# Reading the interface between a nanobody and a 5-oxoprolinase subunit B protein

The starting design was a 117-residue nanobody set against a bacterial 5-oxoprolinase subunit B family protein. Its CDR1 and CDR2 faced the target's strands, while CDR3 lay among neighbouring loops.

Target sequence: MAVVYDGPDLAEVAGQTGLSEAEVVAAHTATPWRVAFGGFAPGFAYLVGGDPRLRVPRRAEPRTTVPAGSVGLAGEFSGVYPRASPGGWQLIGRTDVVLWDLDREPPALLAAGATVRFVAVPA

Starting nanobody: QVQLQESGGGLVQAGGSLRLSCKASGISISRYDMTWYRQAPGKERELVALIGSGGGTFTVDSVKGRFTISRDNVQNTVYLEMNNLKPEDTAVYYCNADGPNLGGEYWGQGTQVTVSS

Here is the predicted structure of the unmutated complex.
Amino acid sequence: MAVVYDGPDLAEVAGQTGLSEAEVVAAHTATPWRVAFGGFAPGFAYLVGGDPRLRVPRRAEPRTTVPAGSVGLAGEFSGVYPRASPGGWQLIGRTDVVLWDLDREPPALLAAGATVRFVAVPA
Amino acid sequence: QVQLQESGGGLVQAGGSLRLSCKASGISISRYDMTWYRQAPGKERELVALIGSGGGTFTVDSVKGRFTISRDNVQNTVYLEMNNLKPEDTAVYYCNADGPNLGGEYWGQGTQVTVSS
């Protein structure tokens, strides 16, 4: 999954983990993540099994609007917001990948038990 | 007022079983992803199991096949069935209600589980 790592919380995540921003990106992309299961909205999946150095709390104050395609971290999880919604996950990047498409079979891109590898791409 | 109240903890011998409950008031758990965490003395809090608002479940590898998470939206309660308990399962177990789309999260006060050898 191609990601532009220009998320508004990338610097905050780096500070909380003691990593540089480049190291956060390297940690997020180097290890495949497993799809645990879907939740909150069609196309969303909790991703597990990433680098344990990326464990960060959710934001103390949530955003009123998180854009669709936002790539987030909270606790042991990563995930991608499939649609605009409020949210408190820390946002490290964005993707243009469509997570839920009724013209696709199955509509959800991320199926339970599958793996996801993130790839950093330029804006 | 929102409250999550864990119960069912206690002292149990290795190989034994416990059922934890997390009863919610002030919210409907049907709208939340519900999670059990645990924290052993001197260790960081760790994920144990998660059940989504849509009913999907996840259990960490260290307890997979031994622990089962479930929910009863009518009783507004989440359960953790713990079987074949080991001394390393000794911890305070916390219930959490959250979701990626939510503005805040709720935590219970925890219930102690102690597994003796």

Numbering runs sequentially along each chain and follows no antibody scheme. All structures were computed, and so was every verdict on whether binding rose, fell or held; nothing was measured.

On the strand side, the nanobody's Asp33 packed against target Tyr46 and hydrogen-bonded to it. Nanobody Leu50 rested on target Phe37, Tyr46 and Phe77, framework Leu47 met that same Phe77, and nanobody Phe58 covered target Ala36, Phe37 and Val48. In CDR3, Pro100 nestled among the target's Phe40, Phe44, Tyr81 and Trp89. The target's Arg58 formed a salt bridge with nanobody Asp98, touched Glu105, and hydrogen-bonded to the backbone at Gly99 and Leu102.

Each mutant was built from, and compared with, the best design up to that point, called the parent sequence.

## The aromatic face and the loop beside it

The mutant p.Asp33Met/p.Leu50Val/p.Gly56Val/p.Gly104Glu was a poorer predicted binder. It removed the aspartate that bonded to target Tyr46, shortened the leucine on the aromatic patch, and added side chains where glycines had grazed target Phe37 and Arg58. No reliable pose emerged, so the new contacts were unknown and no single replacement could be blamed.

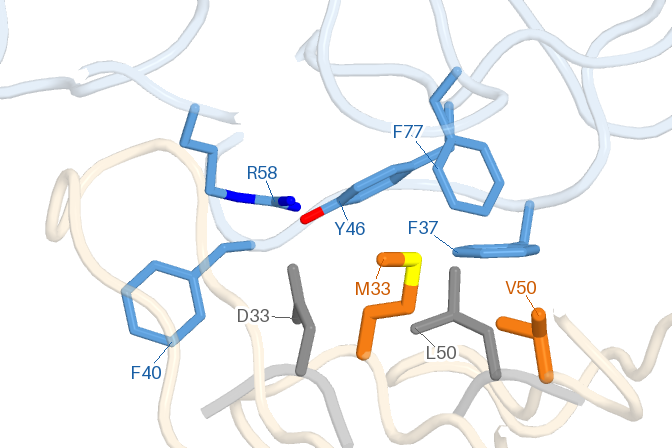
The p.Asp33Met and p.Leu50Val replacements near target Phe37, Tyr46 and Phe77, with old side chains in gray, new ones in orange and target residues in blue. Throughout, dashed lines are the polar contacts of just the one model drawn; some don't hold up in repeat predictions, and the text doesn't count them.

With p.Leu102Ala, computed binding went down. This CDR3 leucine had bonded to target Arg58 through its backbone, which alanine could do in principle. The mutant could not be placed with confidence, and the original contact did not explain the drop.

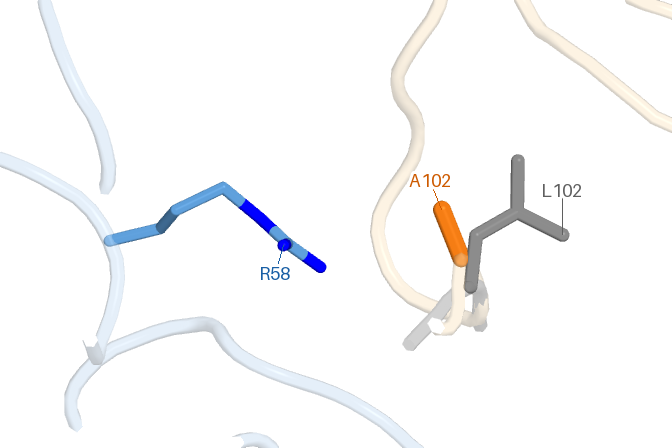
The p.Leu102Ala replacement beside target Arg58.

Predicted binding was weaker for p.Gly56Lys. The CDR2 glycine had only brushed target Phe37. A long, charged side chain may have been hard to accommodate there, or the loop may have needed glycine's flexibility, but the pose was too uncertain to tell.

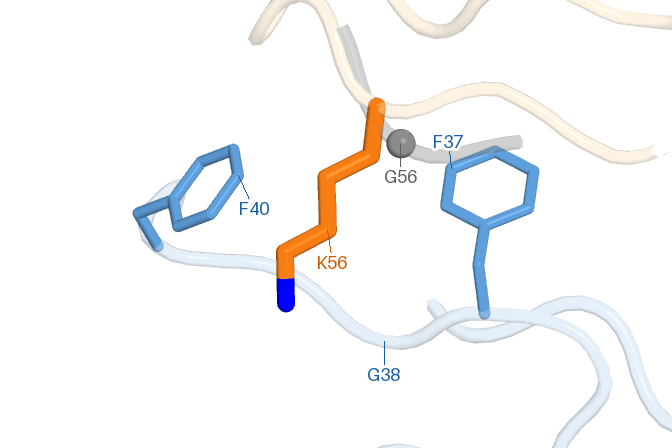
The p.Gly56Lys replacement with target Phe37, Gly38 and Phe40.

The combination p.Asp33Ile/p.Leu50Tyr/p.Thr57Phe/p.Glu105Tyr lowered computed binding and gave no trustworthy pose. It put large rings at nanobody positions 50 and 57, facing the target's strands, and removed the acids that had touched target Tyr46 and Arg58. Crowding and lost polar contacts were both plausible causes.

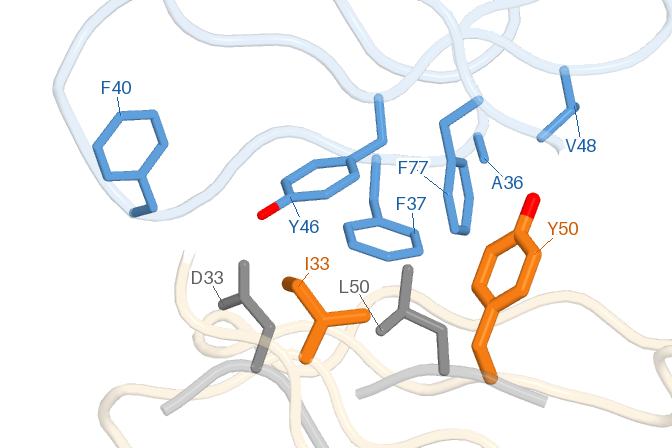
The p.Leu50Tyr and p.Asp33Ile replacements against target Phe37, Tyr46 and Phe77.

For p.Gly99Lys, predicted binding was about the same. The lysine found no lasting partner, and the backbone bonds to target Arg58 from nanobody positions 99 and 102 disappeared, as did Pro100's packing on target Tyr81. In exchange, Pro100 gained a backbone bond to target Gly88, and nanobody Glu105 formed a salt bridge with Arg58. CDR3 seemed to have traded one set of contacts for a comparable one. The parent sequence was kept.

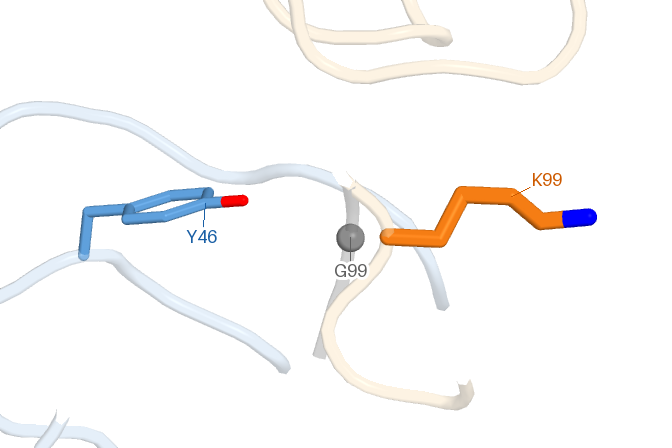
The p.Gly99Lys replacement with target Tyr46.

Next, p.Leu50Tyr/p.Ser53Thr/p.Gly99Phe/p.Gly104Leu made a poorer predicted binder. Every replacement added bulk, whether on the aromatic patch, at the edge of target Phe40 or alongside target Arg58. The interface may have lacked the room, though no dependable pose was available to show it.

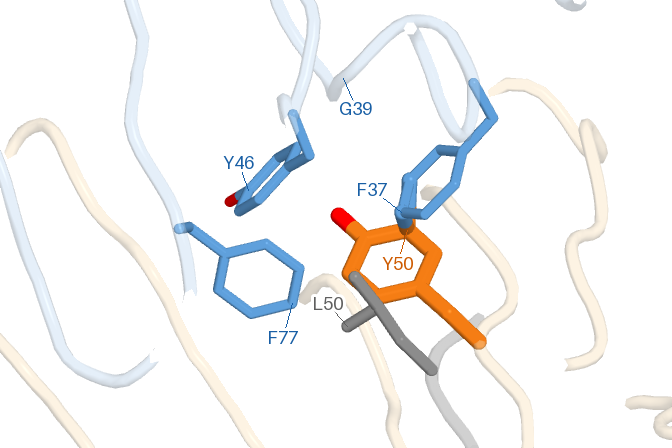
The p.Leu50Tyr replacement among target Phe37, Gly39, Tyr46 and Phe77.

Computed binding also fell with p.Asp33Phe/p.Gly52Arg/p.Thr57Ile/p.Phe58Val. Phenylalanine could not reproduce Asp33's side-chain bond to target Tyr46, arginine replaced a glycine close to target Phe37, and valine offered less surface than the nanobody's Phe58 ring. The placement was again uncertain, leaving their separate effects unresolved.

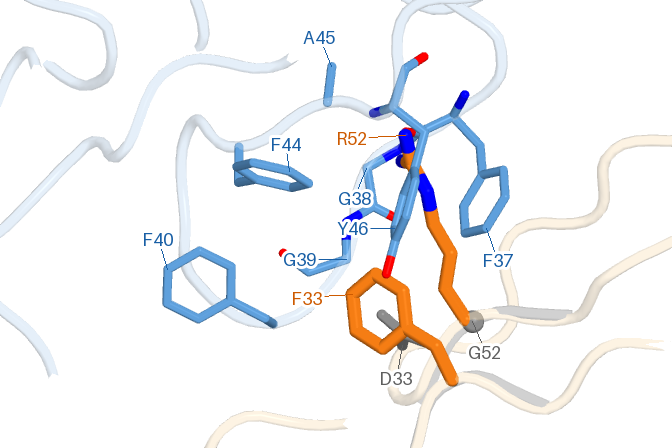
The p.Asp33Phe and p.Gly52Arg replacements, laid onto the parent sequence's pose, near target Phe37, Phe40 and Tyr46.

## The rim around target Gly38 and Arg58

The p.Leu102Glu mutant had weaker predicted binding. An acid near target Arg58 might look attractive, but the leucine's bond to that residue had come from its backbone, and the mutant yielded no convincing pose. With alanine also faring poorly, leucine's larger nonpolar side chain may have helped to shape CDR3.

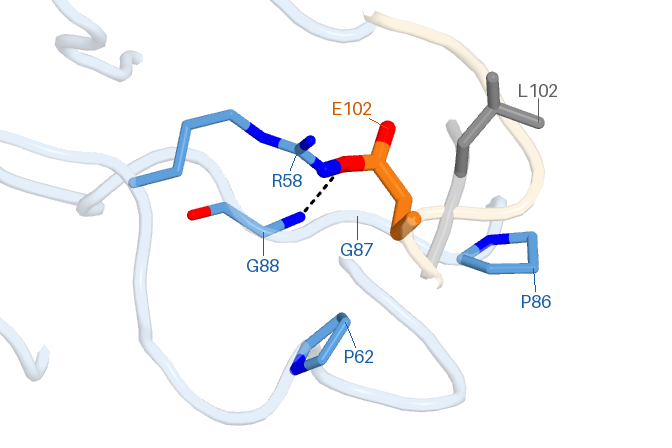
The p.Leu102Glu replacement near target Arg58, Pro62 and Pro86.

With p.Gly54Asn, computed binding went up. The CDR2 glycine had made no steady contact, whereas asparagine hydrogen-bonded to the backbone of target Gly38. A short amide side chain suits an exposed stretch of main chain, and this bond probably contributed. Elsewhere, nanobody Gly103 gained a backbone bond to target Arg58, while nanobody Phe58 slipped off target Phe37. This mutant became the parent sequence.

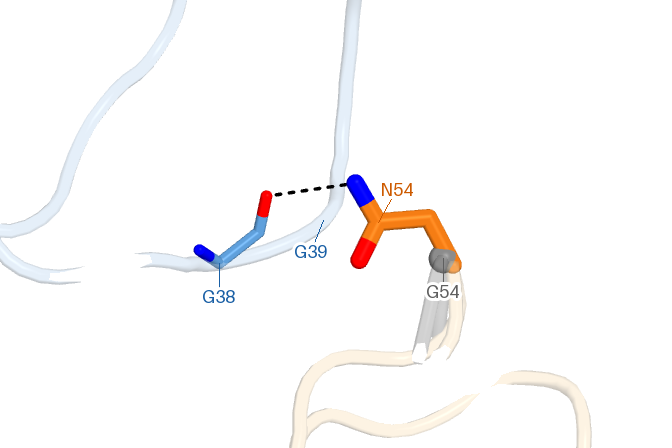
The p.Gly54Asn replacement beside target Gly38 and Gly39.

Introducing p.Glu105Thr gave a poorer predicted binder. The glutamate had lain against target Arg58, and threonine had neither its reach nor its complementary charge. That was a likely cause, although the mutant's own pose remained in doubt.

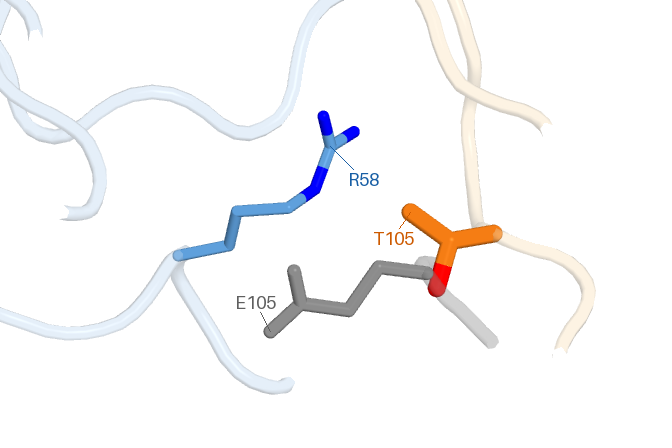
The p.Glu105Thr replacement beside target Arg58.

Predicted binding was essentially unchanged by p.Phe58Tyr/p.Asp98Gly/p.Pro100Ala/p.Gly103Pro. The tyrosine kept phenylalanine's packing on target Ala36 and Val48, and alanine kept Pro100's aromatic neighbours and its backbone bond to target Tyr81. Gly98 gave up the salt bridge to target Arg58, and Pro103 exchanged a backbone bond to that arginine for packing on target Pro62. Neither Asp98 nor Pro100 appeared indispensable, though gains could have masked losses. These replacements were not carried forward.

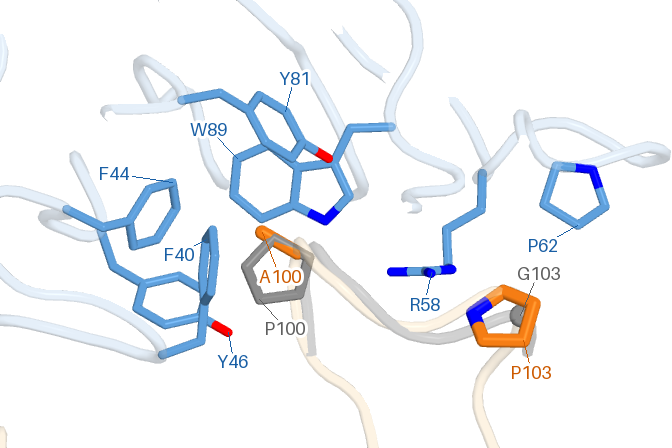
The p.Pro100Ala and p.Gly103Pro replacements with target Phe40, Phe44, Arg58, Pro62, Tyr81 and Trp89.

When p.Leu102Ala was made in the Asn54 parent sequence, computed binding went down. This time the contacts could be read: alanine preserved the backbone bond to target Arg58, but neighbouring Gly103 lost its own. That fitted the idea that leucine mattered indirectly, by supporting the loop's shape.

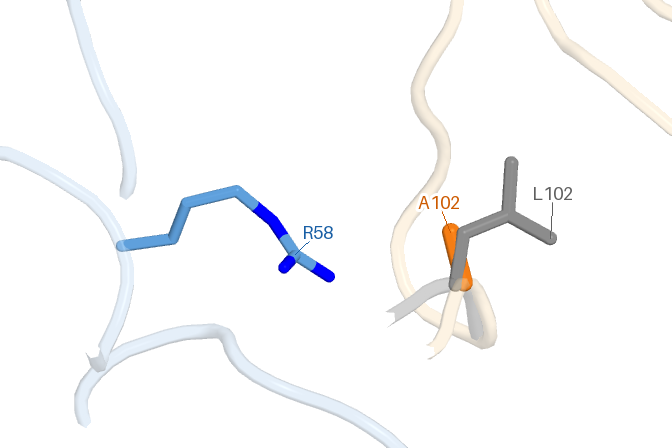
The p.Leu102Ala replacement in the Asn54 background, beside target Arg58.

## The surface around target Phe37 and Tyr46

The p.Leu50Gly mutant had far stronger predicted binding. Leucine had packed on target Phe37, Tyr46 and Phe77, while glycine merely skimmed Phe37. Yet the surrounding nanobody residues gained: Asp33 packed on target Gly39, Ser53 bonded to the backbone of target Phe40, and Phe58 returned to target Phe37. The leucine may have acted as a spacer, keeping its neighbours from settling onto the target. Valine and tyrosine, tried here only in combinations, would not have freed as much room. The Gly50 design took over as the parent sequence.

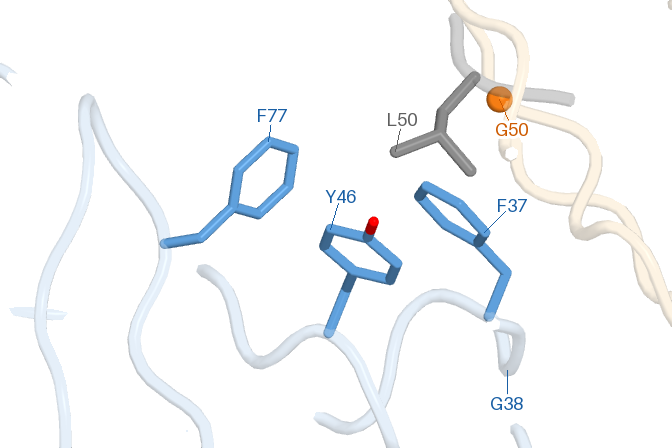
The p.Leu50Gly replacement facing target Phe37, Tyr46 and Phe77.

After p.Asp33Met, computed binding dropped sharply. In the parent sequence, Asp33 packed on target Gly39 and Tyr46 and hydrogen-bonded to both Tyr46 and the backbone of Phe40. Methionine packed on target Phe37, Tyr46 and Phe77, and nanobody Pro100 also reached Tyr46, but the aspartate's hydrogen bonds were gone. Extra nonpolar contact apparently could not pay for leaving those polar groups without their partner.

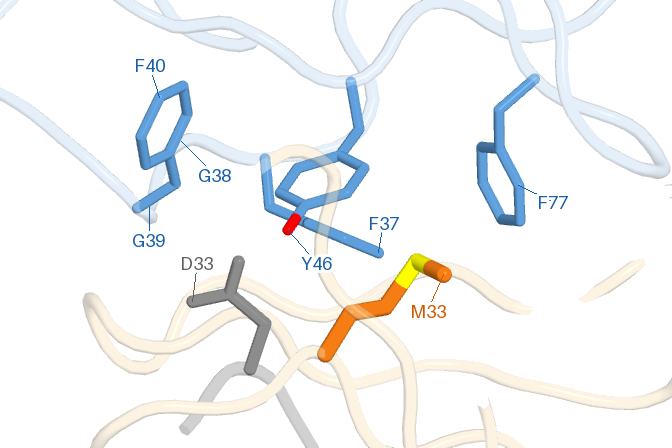
The p.Asp33Met replacement among target Phe37, Gly39, Phe40, Tyr46 and Phe77.

Likewise, p.Asp33Ile was a much poorer predicted binder. Isoleucine lay against target Phe37 and Tyr46 without hydrogen-bonding. CDR3 contacts shifted too: Asp98 bonded to target Tyr46 and Glu105 formed a salt bridge with target Arg58, while Gly99 and Leu102 lost their backbone bonds to that arginine and Pro100 lost its packing on target Tyr81. With both a flexible and a branched hydrophobe faring badly, position 33 seemed to need aspartate's polar chemistry.

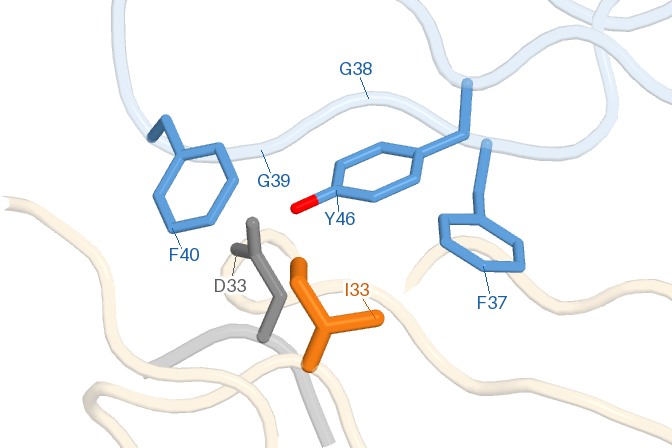
The p.Asp33Ile replacement near target Phe37, Phe40 and Tyr46.

## Across CDR2 and CDR3

Computed binding rose greatly with p.Thr57Gly/p.Phe58Tyr/p.Asp98Ser/p.Gly99Arg. Gly57 gave up threonine's faint touch on target Ala36 and Phe37, while Tyr58 packed on both but no longer reached Val48. Ser98 replaced the salt bridge to target Arg58 with a hydrogen bond. Arg99, like lysine before it, had no steady contact, and the backbone bonds to Arg58 from positions 99 and 102 were lost.

The gains lay elsewhere. The nanobody's framework Tyr37 packed against target Glu76 and hydrogen-bonded to it, and Pro100 picked up target Tyr46. This suggested a shift in how the nanobody sat, but no individual replacement could be credited. All four were kept.

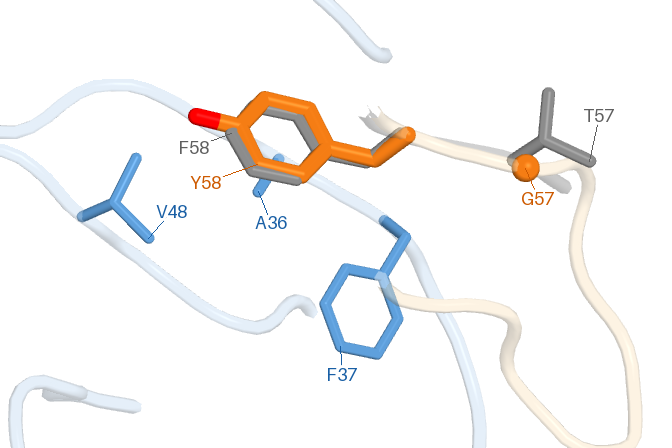
The p.Phe58Tyr and p.Thr57Gly replacements over target Ala36, Phe37 and Val48.

## The whole interface

That last mutant was the best design overall, with a confidently modelled interface and far stronger predicted binding than the start. It carried p.Leu50Gly/p.Gly54Asn/p.Thr57Gly/p.Phe58Tyr/p.Asp98Ser/p.Gly99Arg.

Final nanobody: QVQLQESGGGLVQAGGSLRLSCKASGISISRYDMTWYRQAPGKERELVAGIGSNGGGYTVDSVKGRFTISRDNVQNTVYLEMNNLKPEDTAVYYCNASRPNLGGEYWGQGTQVTVSS

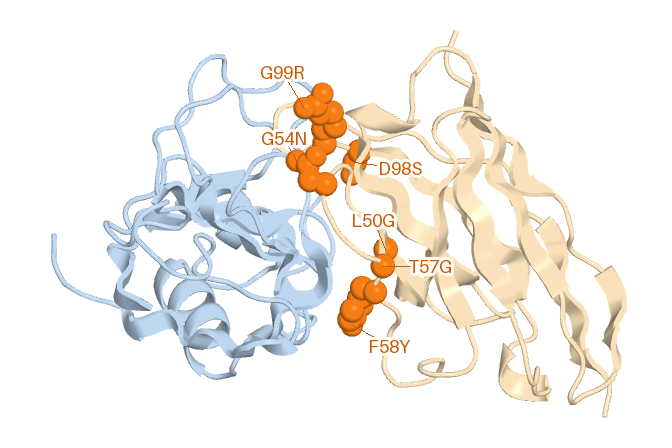
The final complex, with the target in pale blue, the nanobody in pale orange and side chains that differ from the start as orange spheres.

On the strand side, the predictions favored aspartate at nanobody position 33, bonding to target Tyr46 and the Phe40 backbone, and glycine at position 50 to leave room. Around them, nanobody Ser53 bonded to the Phe40 backbone, Thr35 and an aromatic ring at position 58 met target Phe37, and framework Tyr37 and Leu47 engaged target Glu76 and Phe77. Asparagine at position 54 helped when introduced, although its bond to target Gly38 was not among the final contacts.

In CDR3, the predictions favored a compact nonpolar residue at position 100 for the target's aromatic pocket, leucine at 102, and glutamate at 105, which ended in a salt bridge with target Arg58. Positions 98 and 99 were more accommodating. The predictions argued against hydrophobic side chains at 33, lysine at 56, alanine or glutamate at 102, and threonine at 105. More tentatively, they discouraged adding several bulky residues at once against the target's aromatic face.